# Mutating a nanobody against a response regulator receiver

The target was a response regulator receiver from Thermodesulfobacteriota.

Target sequence: MNKSIRVLVVDDEDRFRENIVRILNDCGLEAEGAEDGEQALNLVKEYEFDVILLDMKMPGLSGEGTLRSMRSTGIDAEVVVLTGHASVSGALSMMELGAFDYLLKPASVSEMLRKVKLAGEKKRQRNKRSASRNMKSDMD

Starting nanobody, numbered sequentially along the chain: EVQLVESGGGLVQAGGSLRLSCVASGIAISDLNLAWYRQPPGNERDWVATILDDWINYADSVKGRFTVSRDNAKNTLYLQMNSLEPEDTATYYCWDYDNEIWGQGTLVTVSS

Modelled complex:
Amino acid sequence: MNKSIRVLVVDDEDRFRENIVRILNDCGLEAEGAEDGEQALNLVKEYEFDVILLDMKMPGLSGEGTLRSMRSTGIDAEVVVLTGHASVSGALSMMELGAFDYLLKPASVSEMLRKVKLAGEKKRQRNKRSASRNMKSDMD
Amino acid sequence: EVQLVESGGGLVQAGGSLRLSCVASGIAISDLNLAWYRQPPGNERDWVATILDDWINYADSVKGRFTVSRDNAKNTLYLQMNSLEPEDTATYYCWDYDNEIWGQGTLVTVSS
Repeated sequence: MNKSIRVLVVDDEDRFRENIVRILNDCGLEAEGAEDGEQALNLVKEYEFDVILLDMKMPGLSGEGTLRSMRSTGIDAEVVVLTGHASVSGALSMMELGAFDYLLKPASVSEMLRKVKLAGEKKRQRNKRSASRNMKSDMD
Repeated sequence: EVQLVESGGGLVQAGGSLRLSCVASGIAISDLNLAWYRQPPGNERDWVATILDDWINYADSVKGRFTVSRDNAKNTLYLQMNSLEPEDTATYYCWDYDNEIWGQGTLVTVSS
């Protein structure tokens, strides 16, 4: 039922992406990778994800372009942006696009996991409000 | 320099118990995110258990039989293995997620 947070890891560096996917799966989450923004967009059309770890700089479709496309098509997964020191201002503008948070690379495993869990909790609370129509809150 | 050294492996009969140790040096074990992996003879390394901050998770094949714990005073991660089966025969490694360091491994042989 409501057991594992499902995570998509979007990063063009194969070894980094595969290591993050392994870590998340070892922690009991359901993680898989996408090597670029176009693959990420295809996956989110077919499968529902709770959290997306999204690299800022990728060849082809950028992290920002990927986020804009997801939002324009109604994908509501919570996005945590992966950014290098030189890209912090870009990460802040993705916060204005509705990203949940950002992580500076290289982030510690603990910090990454904490932010993924917080983002997943936010997504799940949003789903619960949509399912519960007996409360004062209006969700649509 | 961060190093991990496993010990406590040996020969044990099915149904028996064994306690593995992974001693960290160069950093406090309370600051590490760690896992146990194992490599059965002729096979790839399989994940066994993970401890990350306050999260502990186990592979389905070992749930209820294996327990991970830390002893900060001894700077040691433990794997308590109970109800051992011949399929648990493997070289057991500890892994540091943040520094990406393996220990040298300790061999566990479970005889039927």

All structures and effects on binding were computed, not measured.

## 1. Y97F

The first variant carried Y97F in the nanobody's CDR3, where the tyrosine lay against target I23 and D26 and hydrogen-bonded to D26. The mutation was predicted to diminish binding, so the starting sequence remained the working design. No reliable binding pose emerged. Phenylalanine lacks only the hydroxyl, which suggests that the bond to D26 mattered.

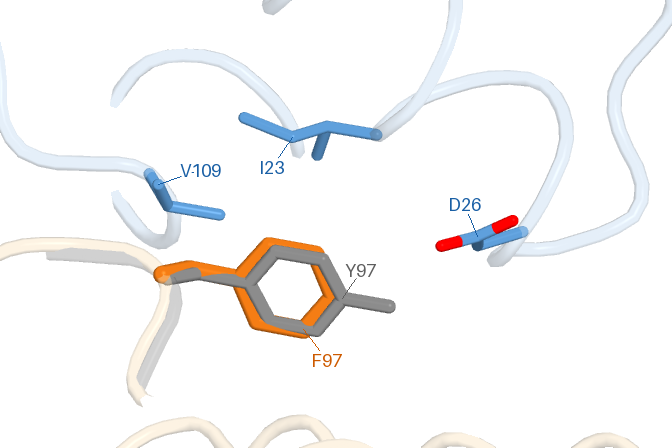
Y97F overlaid on the earlier pose, with the old side chain gray, the new one orange, and target I23, D26 and V109 blue. The close-ups each come from a single predicted structure, whose polar contacts are dashed; some don't hold up in repeat predictions, and the text doesn't count them.

## 2. N57I

N57I replaced a CDR2 asparagine that hydrogen-bonded to the target's backbone at D26 and touched C27. The calculation disfavored it and could not place the nanobody with confidence. Isoleucine is similar in size but has no polar group, so it probably left that stretch of backbone without a partner.

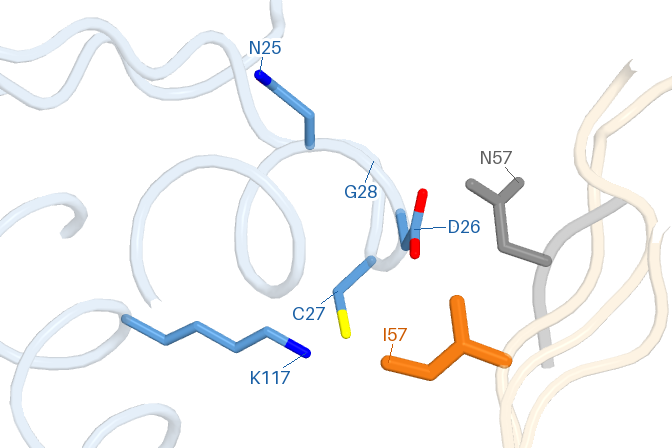
N57I beside target N25, D26, C27 and G28.

## 3. Y97R

Y97R put arginine in place of the tyrosine contacting target I23 and D26. This variant was expected to be a weaker binder, and its pose was uncertain. Arginine could in principle pair with D26, but its flexible, charged chain may be a poor substitute for a ring against nonpolar I23.

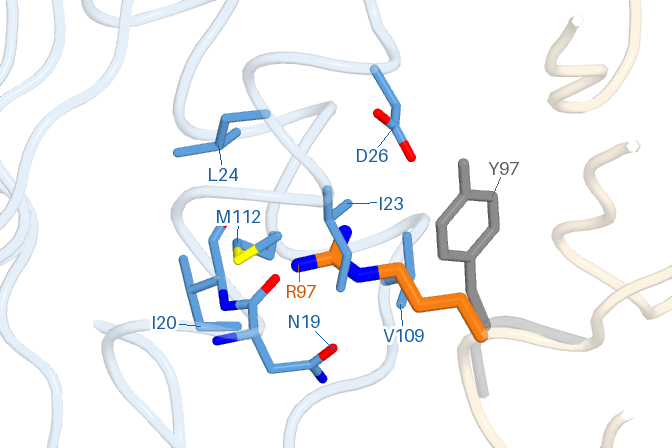
Y97R overlaid on the earlier pose, near target N19, I23, D26 and V109.

## 4. D53S and Y97K

D53S shortened a CDR2 aspartate that hydrogen-bonded to target S110, while Y97K replaced the tyrosine beside target I23 and D26. The pair underperformed in silico and gave no dependable pose. Loss of the tyrosine was a plausible cause, given the earlier variants, but its effect could not be separated from that of D53S.

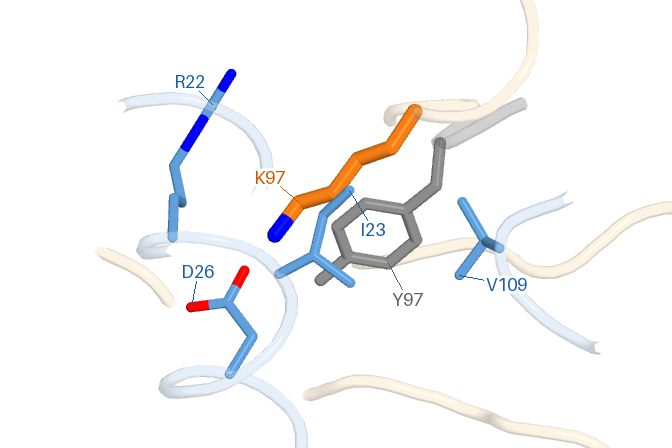
Y97K overlaid on the earlier pose, near target R22, I23, D26 and V109.

## 5. N33V

In CDR1, N33V removed an asparagine that hydrogen-bonded to target S110. The mutation was predicted to boost binding, and this variant became the working design.

The valine nestled against target V109, S110 and L113. This largely nonpolar helical patch probably rewarded a small hydrophobic side chain more than it had the hydrogen bond. The pose also shifted: nanobody W47 gained a hydrogen bond to the target's D26 backbone, T50 met target C27, and L52 exchanged target C27 for R114. Nanobody D53 lost its bond to target S110, and D98 its packing against target V109.

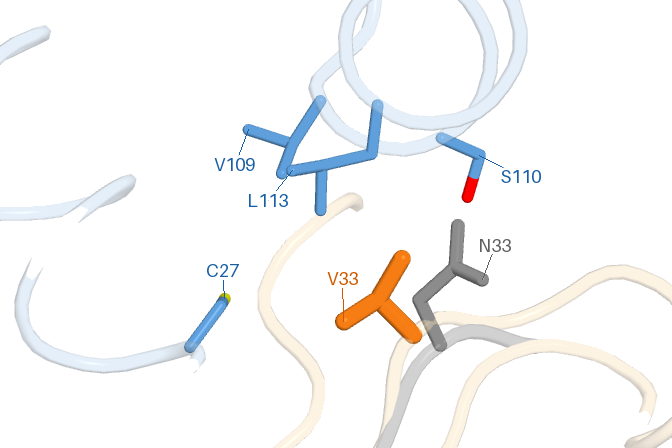
N33V with target C27, V109, S110 and L113.

## 6. N57V and D98T

N57V replaced an asparagine that now touched target C27 and G28 and hydrogen-bonded to the C27 backbone. D98T, in CDR3, replaced an aspartate bonded to the side chain of target S110 and the backbone of V109 and S110. Together they were expected to hurt binding badly, and no trustworthy pose was found. Both mutations altered groups that bonded to the target's backbone, so either could have been responsible.

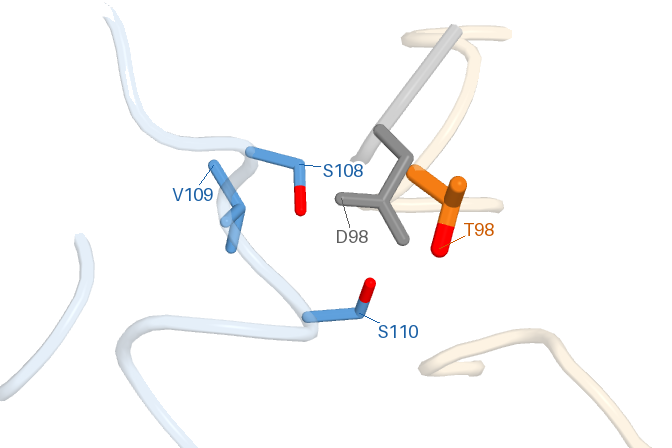
D98T beside target S108, V109 and S110.

## 7. D53N

D53N neutralized the aspartate that, in the working design, formed a salt bridge with target R114. The calculation strongly disfavored this variant and left its placement unresolved. Asparagine keeps nearly the same shape and can still form hydrogen bonds, so the negative charge was probably what counted.

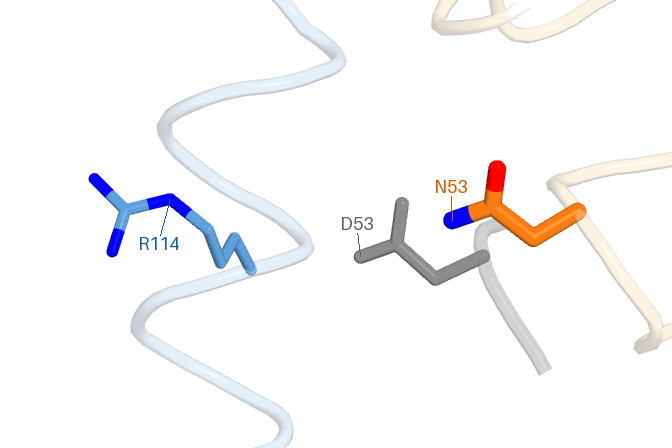
D53N with target R114.

## 8. S30T

S30T added a methyl group to a CDR1 serine that only grazed target R114. Predicted binding was essentially unchanged, and the mutation was not carried forward. The threonine made no lasting contact with the target and presumably sat too far toward the edge to matter.

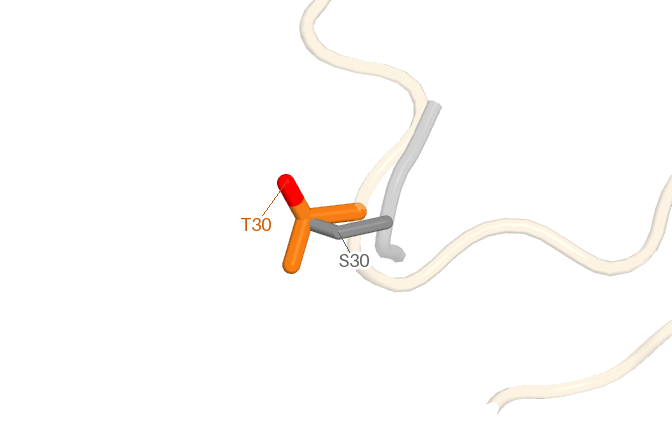
S30T, with no target residue close enough to be drawn.

## 9. A28S

A28S added a hydroxyl to a CDR1 alanine that had no consistent contact with the target. The variant performed about as well as the working design in silico, and alanine was retained. Serine did not engage the target either, which likely explains the indifference.

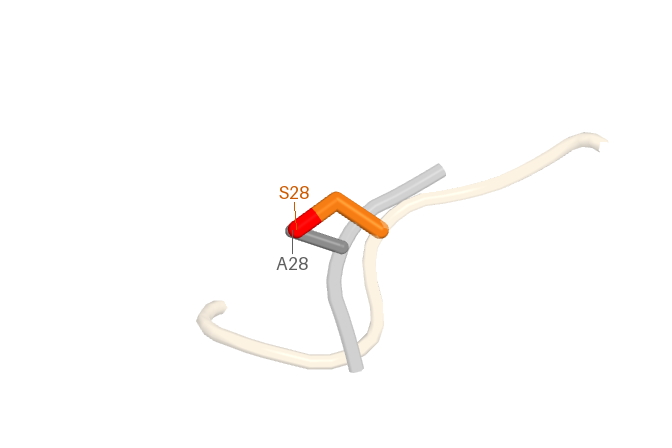
A28S, with no target residue within drawing range.

## 10. T50Y

T50Y enlarged a CDR2 threonine that hydrogen-bonded to the target's D26 backbone and rested against C27. The result was expected to be a much weaker binder, with no well-defined pose. A short side chain already reached the target here, so a tyrosine ring probably had too little room.

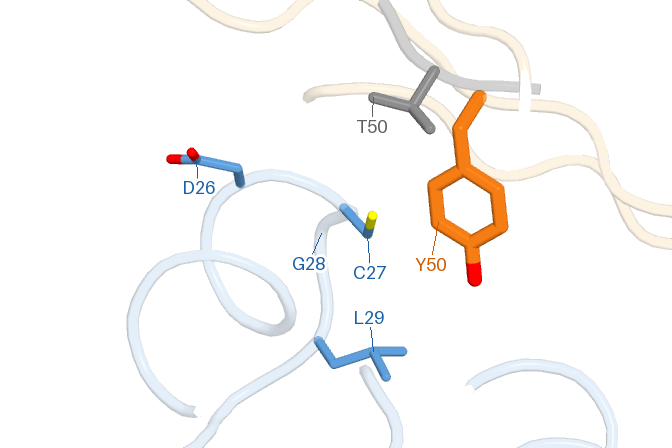
T50Y beside target D26, C27, G28 and L29.

## 11. V33I and D98F

V33I extended the valine lying against target V109, S110 and L113, and D98F replaced the aspartate hydrogen-bonded to target V109 and S110. The combination was predicted to diminish binding sharply, and its contacts could not be assigned reliably. Phenylalanine cannot reproduce aspartate's side-chain hydrogen bonds, and isoleucine may have crowded its patch, but neither was tested alone.

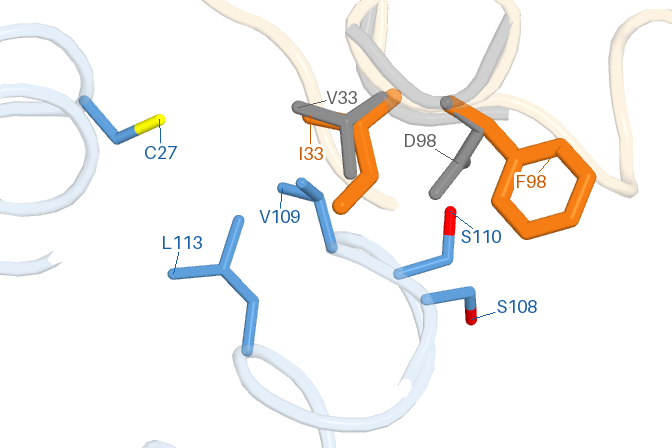
V33I and D98F overlaid on the earlier pose, near target S108, V109, S110 and L113.

## 12. L32N and L52F

L32N changed a CDR1 leucine with no stable target contact, while L52F changed the CDR2 leucine touching target L113 and R114. The calculation strongly favored the pair, and both joined N33V in the working design.

The phenylalanine spread across target S110, L113 and R114, whereas the new asparagine only brushed S110. Nanobody D53 switched its salt bridge from target R114 to K117, and nanobody D54 also paired with K117. Target D26 gained packing from nanobody T50 but lost its backbone hydrogen bond with nanobody W47. A broader ring covering the helix, along with the rearranged charge pairs, was a plausible explanation. However, L32N could have contributed by changing how CDR1 sat, so neither mutation can take sole credit.

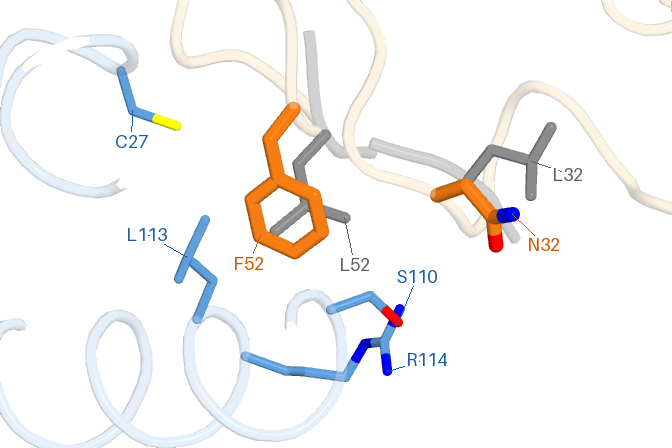
L52F and L32N with target C27, S110, L113 and R114.

## 13. N57F and Y97E

N57F replaced an asparagine that by now hydrogen-bonded to the target's backbone at N25 and D26 and lay along D26, C27 and G28. Y97E replaced the tyrosine touching target I23 and V109 and bonding to D26. This variant underperformed by a wide margin in silico, without a credible pose. Likely liabilities included the lost backbone bonds and a negative charge placed near target D26, though their shares were unknown.

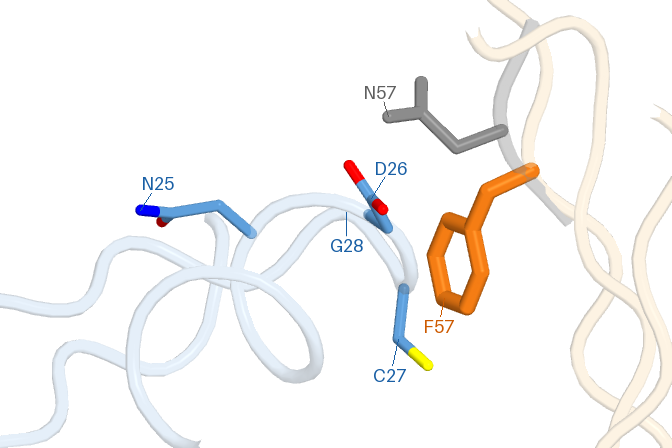
N57F beside target N25, D26, C27 and G28.

## 14. F52D

F52D substituted aspartate for the ring covering target S110, L113 and R114. It was expected to hurt binding severely, and no convincing complex was obtained. Although R114 offered an opposite charge, a short carboxylate probably could not replace the nonpolar contact with L113 that both leucine and phenylalanine had supplied.

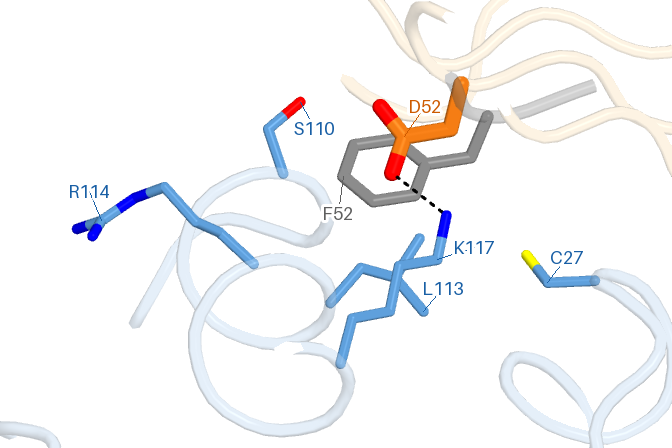
F52D with target S110, L113, R114 and K117.

## 15. V33R and W55Y

V33R replaced the valine against target V109, S110 and L113. W55Y changed a CDR2 tryptophan that spanned target I5, L29, L113 and K117. The variant was expected to be a far weaker binder, and the working design was kept. The new pose was too uncertain to interpret. Arginine may have been too long and too charged for the valine's patch, and tyrosine may have covered less surface than tryptophan, but the two effects were not separated.

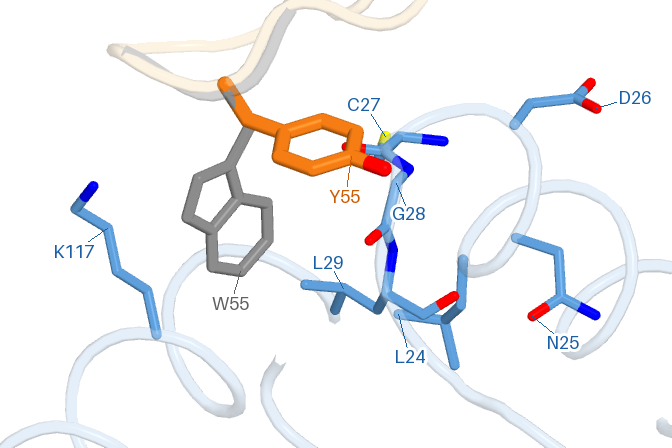
W55Y overlaid on the earlier pose, near target C27, G28, L29 and K117.

## The resulting design and the target's preferences

The best design was variant 12, carrying L32N, N33V and L52F. It was predicted to bind far better than the starting nanobody, and its interface was modelled with confidence.

Final sequence: EVQLVESGGGLVQAGGSLRLSCVASGIAISDNVLAWYRQPPGNERDWVATIFDDWINYADSVKGRFTVSRDNAKNTLYLQMNSLEPEDTATYYCWDYDNEIWGQGTLVTVSS

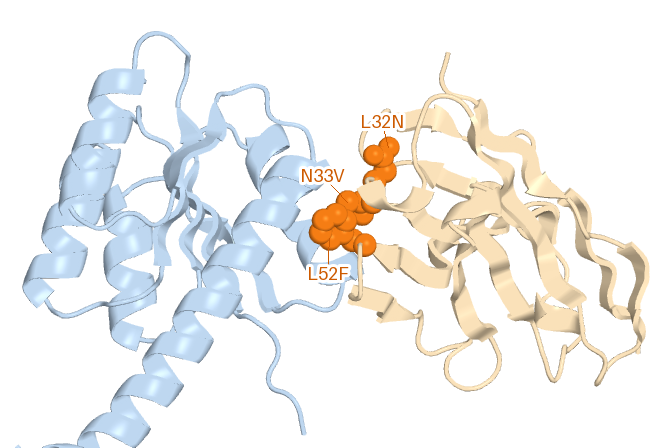
The whole final complex, with the target pale blue, the nanobody pale orange, and the side chains changed by L32N, N33V and L52F as orange spheres.

The predictions favored nonpolar coverage of the target helix around L113. On the nanobody, this meant a compact valine at 33, phenylalanine at 52 (introduced together with N32), and the retained tryptophan at 55, which also reached target I5 and L29. Beside this patch they favored negative charge, with nanobody D53 and D54 facing target K117, although only D53 was probed. The backbone of nanobody D31 added a hydrogen bond to target R114.

Around target D26 and C27, the calculations preferred the original polar side chains: a small threonine at 50, asparagine at 57 to bond with the target's backbone, and tyrosine at 97 to supply both a ring and a hydroxyl. Framework W47 also lay against target D26. Nanobody D98 hydrogen-bonded to target S110 and appeared worth keeping, though it was changed only in double mutants.

The predictions argued against bulk at 50, aspartate at 52, loss of charge at 53, nonpolar residues at 57, and replacing the tyrosine at 97. Small changes at 28 and 30, outside the main contact surface, made little computed difference.